Q: The target is the molybdopterin synthase sulfur carrier subunit from Eubacteriales.

Target sequence: MAMVRYHGRLAELTGCREESLEGTNVTRVLDQIKKRHGSEAARLAKRSHIIVDKRSAGAEKGFRTPVGTDSMVEFIPVCGGG

Starting minibinder: SNLSEKEELAQIRVIREFFSSAVKAIKKGSRAERREIYEEYSDYFKDYLEDVESPRVKRIIRRFLRELAEMIQ

Predicted starting complex, target first:
Amino acid sequence: MAMVRYHGRLAELTGCREESLEGTNVTRVLDQIKKRHGSEAARLAKRSHIIVDKRSAGAEKGFRTPVGTDSMVEFIPVCGGG
Amino acid sequence: SNLSEKEELAQIRVIREFFSSAVKAIKKGSRAERREIYEEYSDYFKDYLEDVESPRVKRIIRRFLRELAEMIQ
Repeated sequence: MAMVRYHGRLAELTGCREESLEGTNVTRVLDQIKKRHGSEAARLAKRSHIIVDKRSAGAEKGFRTPVGTDSMVEFIPVCGGG
Repeated sequence: SNLSEKEELAQIRVIREFFSSAVKAIKKGSRAERREIYEEYSDYFKDYLEDVESPRVKRIIRRFLRELAEMIQ
């Protein structure tokens, strides 16, 4: 399981600042966010800055960026998300 | 205003990074992998297009969608 950290509006939508989720890559982590917190949270997370182990997922392998059992995955919204 | 423009620029940075990842993955992928990668990123950009307000970001996303479609022709 990886540690997931929610910033800004995502912390409000999920009701937590961090939690452990399963997922072997970014897509699988996003699927778990949708399952646990619903579509609004998952959609905002998907369009956020996505950081895996201090590196931008977009600069790595995007949604296929690997996520390990000791990884930290951060979601930083780029707008308020309404 | 400054905040709106800063948010717009941040959105552009995010979508450009994911577009660059998509292009790299499509160019390096096997024939079967290219279709799957295209579909994943196309869905991402279409969803983003539905959620974003900025006309500038929308225009960039539409361009990215056209370019990705051309790559797998």

All structures and binding effects here are computed rather than measured.

The first trial is A69K, at a binder helix 3 position with no steady target contact. Is it tolerated without loss of affinity?

A: Yes, predicted affinity is essentially unchanged, and the starting design remains the reference. The lysine also makes no lasting contact, though elsewhere binder D47 gains a salt bridge to target R43.

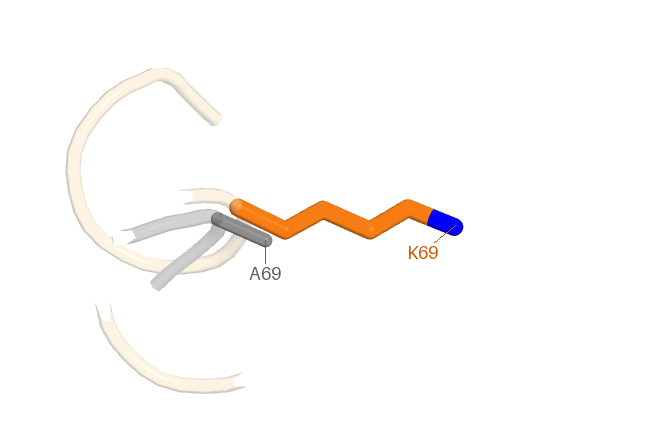
A69K, with the old side chain gray and the new one orange; target residues, blue in close-ups, are too distant to appear. Each close-up shows one of several predicted models, with close polar atoms joined by dashes; the discussion ignores those that don't recur across predictions.

Q: L9E replaces a helix 1 leucine that is also off the interface. Is binding lower or higher?

A: Neither, in the prediction, so the reference stays. The glutamate doesn't engage the target, which probably explains why its charge matters little.

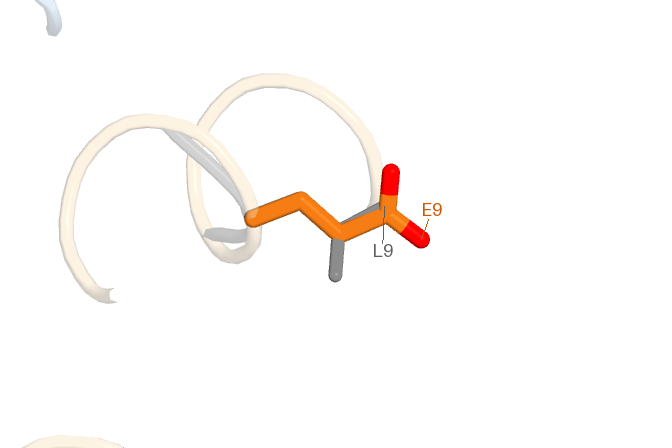
L9E, with no target residue near enough to draw.

Q: Binder K24, in helix 1, has no steady partner. Is K24R better, worse or a tie?

A: Better in predicted binding, and it becomes the reference. The arginine hydrogen-bonds to the backbone of target G58, A59 and E60. Its broad guanidinium group likely bridges backbone oxygens more readily than lysine can. Binder D47 and E50 also gain salt bridges to target R43.

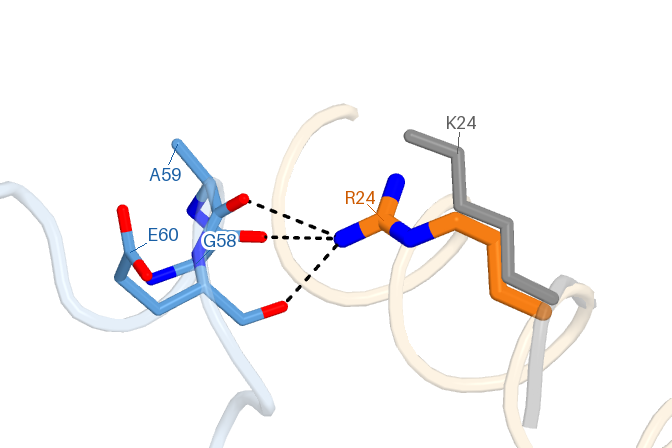
K24R beside target G58, A59 and E60.

Q: Binder Y44, in helix 2, rests against target K46 and F63. Does Y44V make a better binder?

A: No, a far worse one by prediction, so tyrosine stays. Valine still touches both and adds target R47, but helix 1 contacts rearrange. It probably cannot replace the ring's broad surface, and it suits helices less well.

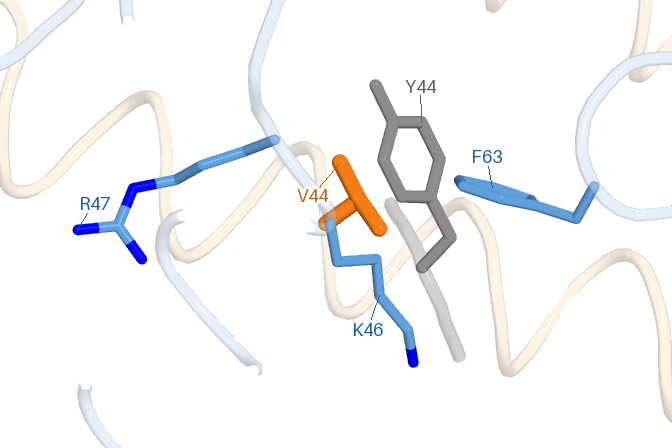
Y44V with target K46, R47 and F63.

Q: Binder D51, in helix 2, forms salt bridges with target R43 and R47. Is D51S tolerated?

A: Yes, and predicted affinity even improves, making this the reference. Serine lies against target R47 and hydrogen-bonds to it, while binder D47 gains a salt bridge to that arginine. Thinning a cluster of acidic residues may let D47 pair more effectively.

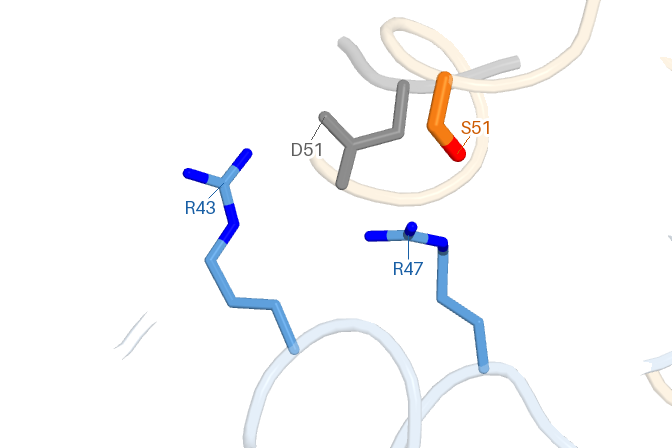
D51S with target R43 and R47.

Q: Binder I37, in helix 2, leans on target R64. Is binding lower or higher after I37L?

A: Computed binding is essentially the same, and the mutation isn't kept. Leucine touches the same arginine, suggesting that either hydrophobic shape serves.

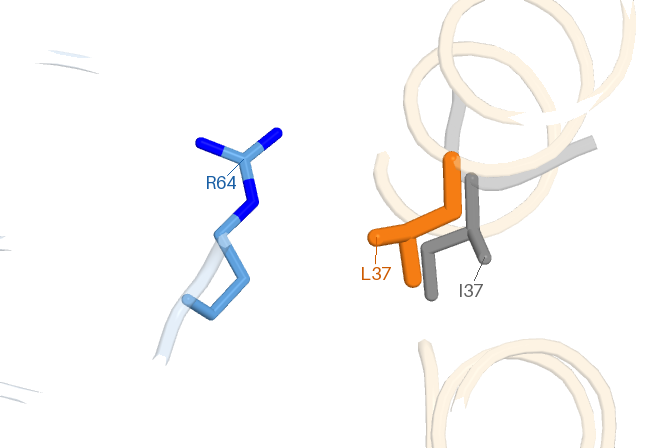
I37L next to target R64.

Q: Binder F18, in helix 1, sits against target G58, G62 and F63. How would you tag F18N: better, worse or tie?

A: Worse, as modelled, so the reference holds. Asparagine only grazes target G58 and F63. Glycines leave backbone exposed for a flat ring to cover, and a small polar amide likely leaves that space unfilled.

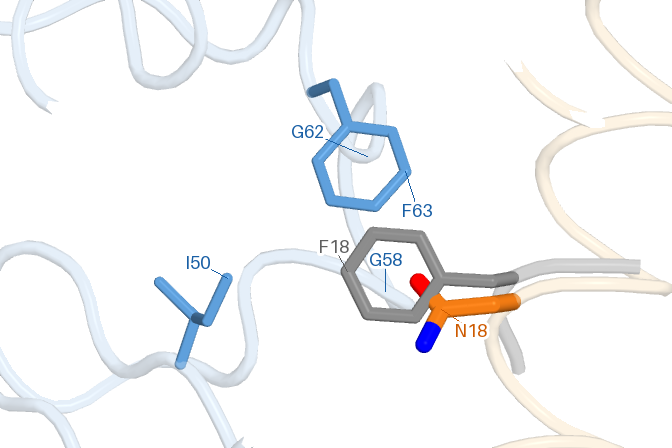
F18N among target I50, G58, G62 and F63.

Q: Binder A10, in helix 1, contacts target V78. Does A10G improve the binder?

A: No, it's predicted to be no different, and alanine stays. Glycine just brushes target H49 and V78. The methyl group may contribute little, or contacts regained by binder R24 and E36 may offset its loss.

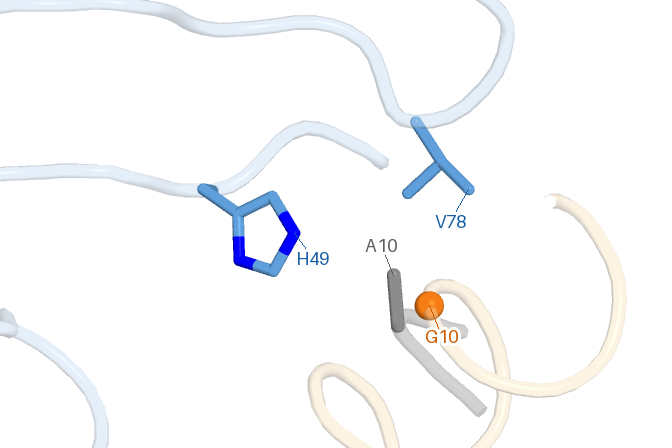
A10G near target H49 and V78.

Q: Binder R24 now hydrogen-bonds to the backbone of target E60, while binder E36, in helix 2, skims target R64. Are R24N and E36R tolerated together?

A: No, predicted affinity falls sharply, and both are discarded. Neither new residue holds a target contact. Asparagine may be too short, and arginine at 36 may be repelled by target R64, but their effects can't be separated.

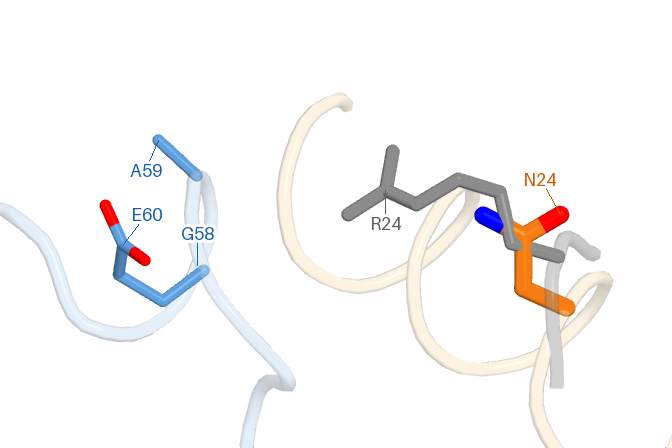
R24N with target G58, A59 and E60.

Q: Binder Q11, in helix 1, lies against target V78. Is binding lower or higher after Q11L?

A: Much lower, by prediction, so glutamine stays. Leucine scarcely reaches that valine, and binder S21 loses its hydrogen bond to target G58. Although more hydrophobic, the branched side chain seems to fit poorly.

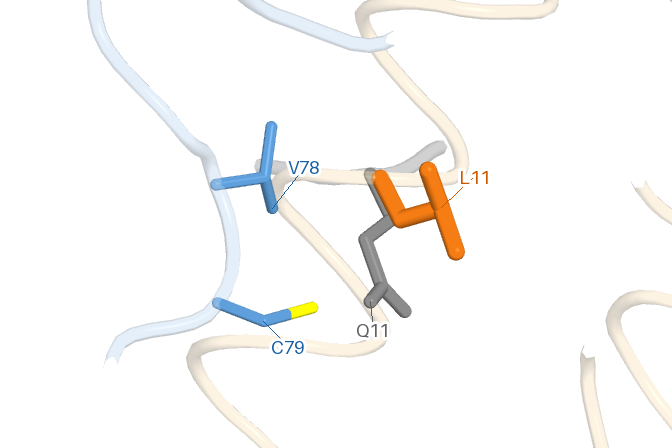
Q11L beside target V78 and C79.

Q: And Q11M, replacing the same glutamine against target V78: better, worse or tie?

A: A predicted tie, leaving the reference alone. Methionine preserves the contact, perhaps because its long, flexible chain resembles glutamine's.

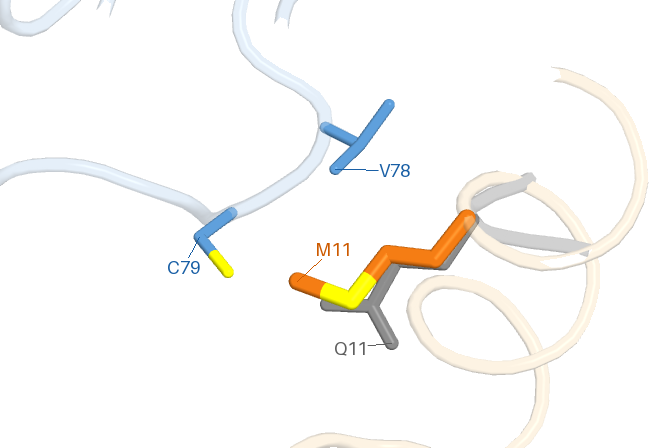
Q11M beside target V78 and C79.

Q: Binder S21, in helix 1, hydrogen-bonds to the backbone of target G58, and binder Y48, in helix 2, rests on target R47. Do S21A and Y48F together make a better binder?

A: Yes, they are predicted to, and both enter the reference. Alanine only lightly touches target G58, K61 and G62, while phenylalanine stays against target R47. Elsewhere, binder Q11 gains a hydrogen bond to the backbone of target V78 and a contact with target C79, and binder V14 reaches that valine too. Removing hydroxyls may let the helices settle more favorably, but neither mutation can be credited alone.

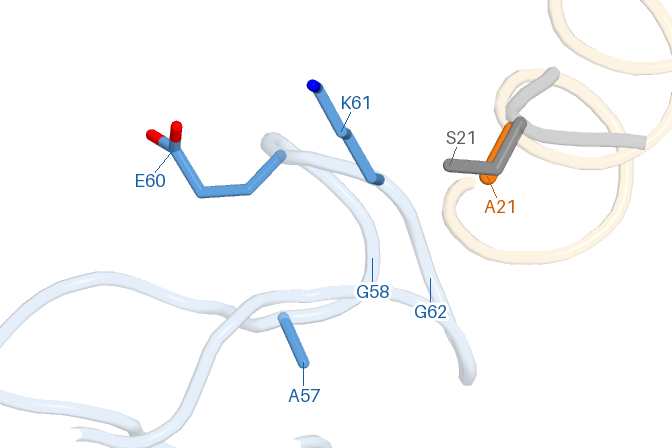
S21A with target A57, G58, E60, K61 and G62.

Q: In helix 1, binder E17 hydrogen-bonds to target S56 and touches G58. In helix 2, binder E40 hydrogen-bonds to target T27, touches F63 and forms a salt bridge with R64. Is E17I with E40R tolerated?

A: No, much of the predicted affinity is lost, and the glutamates stay. The binder docks differently, with its I17 against target H49 and I76, and its R40 against the like-charged target R17. Lost polar anchors and charge repulsion are plausible causes, though each mutation's share is unknown.

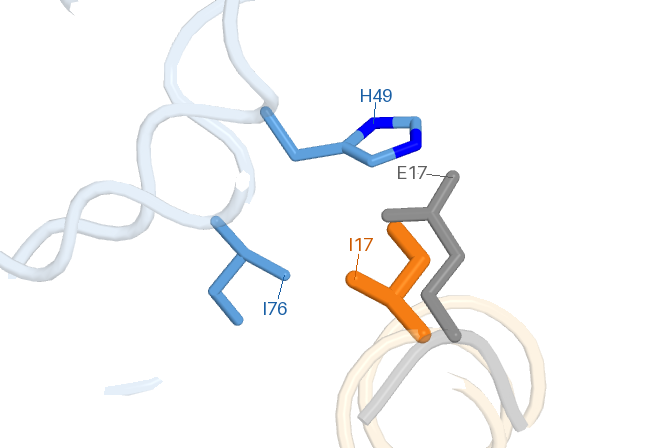
E17I near target H49 and I76, with the old binder overlaid on the new pose.

Q: Binder Q11 now touches target V78 and C79 and hydrogen-bonds to the valine's backbone. Is binding lower or higher after Q11I?

A: Lower, as computed, so the reference stands. Isoleucine touches both residues, but its side chain cannot hydrogen-bond, and binder V14 loses contact with target V78. Both losses probably contribute.

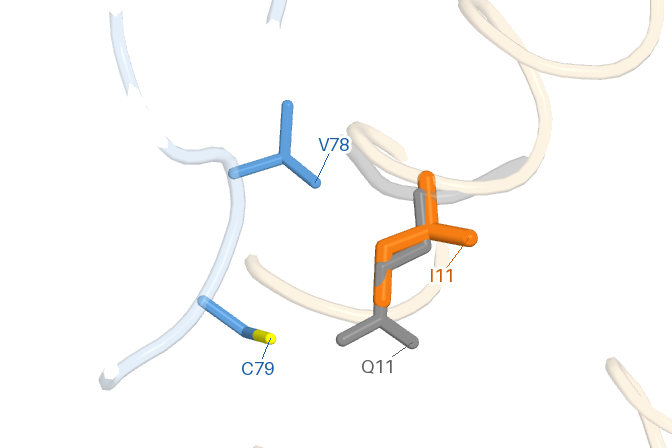
Q11I with target V78 and C79.

Q: On this reference, binder Y44 still meets target K46 and F63. Is Y44V better, worse or a tie here?

A: Far worse again in the prediction, and it is dropped. Valine contacts target K46, R47 and F63, but binder F18 loses target A57 and G62, and binder D47 loses its salt bridge to target R47. The tyrosine's bulk may help seat the whole interface.

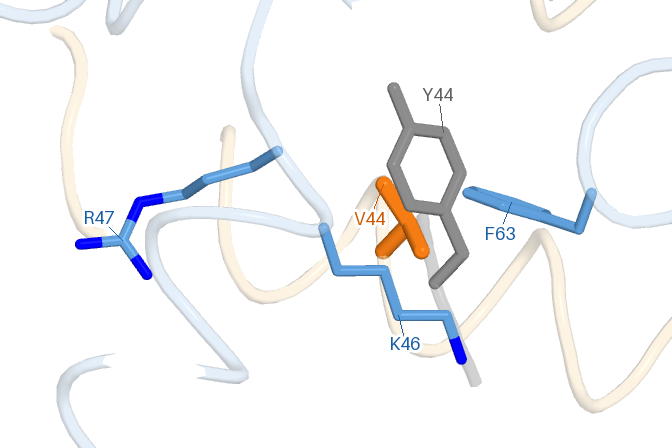
Y44V among target K46, R47 and F63.

Q: With binder Q11 hydrogen-bonded to target V78 and touching C79, does Q11M make a better binder?

A: No, a worse one by prediction, so glutamine remains. Methionine touches both residues but lacks the hydrogen bond. That may explain the earlier tie, when glutamine had no such bond to lose.

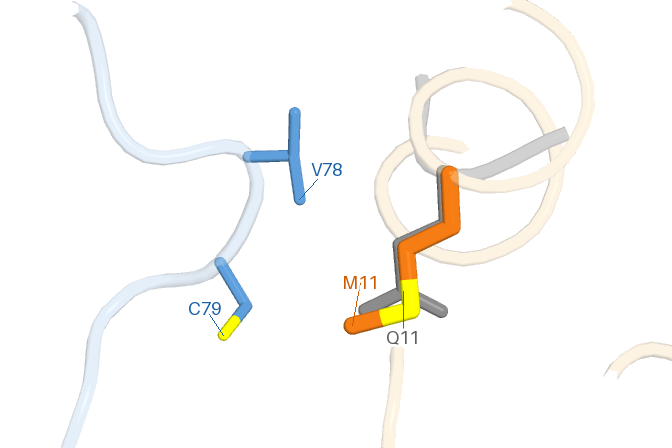
Q11M with target V78 and C79.

Q: Which design is best overall?

A: The one carrying S21A, K24R, Y48F and D51S. It is predicted to bind far better than the start, with a confidently modelled interface.

Final sequence: SNLSEKEELAQIRVIREFFSAAVRAIKKGSRAERREIYEEYSDYFKDFLESVESPRVKRIIRRFLRELAEMIQ

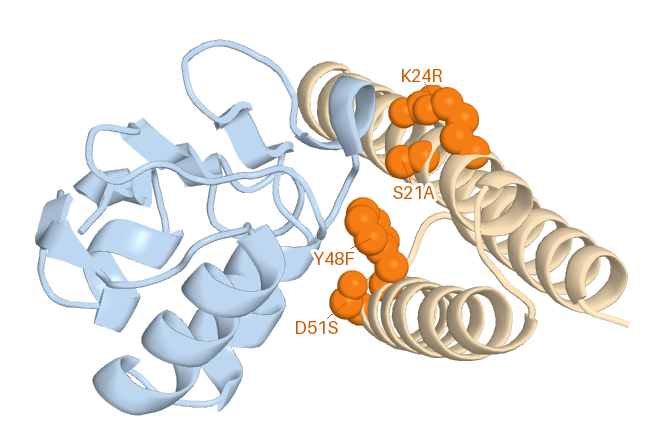
The final complex, with the target pale blue, the binder pale orange and the mutated side chains as orange spheres.

Q: What does this target want from a binder?

A: The predictions favor aromatic rings at binder positions 18 and 44, around target F63, with binder Y41 alongside. They favor glutamine at 11 and arginine at 24, long side chains that hydrogen-bond to target backbone. Near target R43 and R47, they prefer serine at binder position 51 beside the acidic D47. Binder A21 and F48 are favored as a pair, as are the polar anchors E17 and E40.

They argue against shrinking the rings at 18 and 44, putting aliphatic side chains at 11, or making the paired changes R24N with E36R and E17I with E40R. The mutations tried at binder positions 9, 10, 37 and 69 make little predicted difference.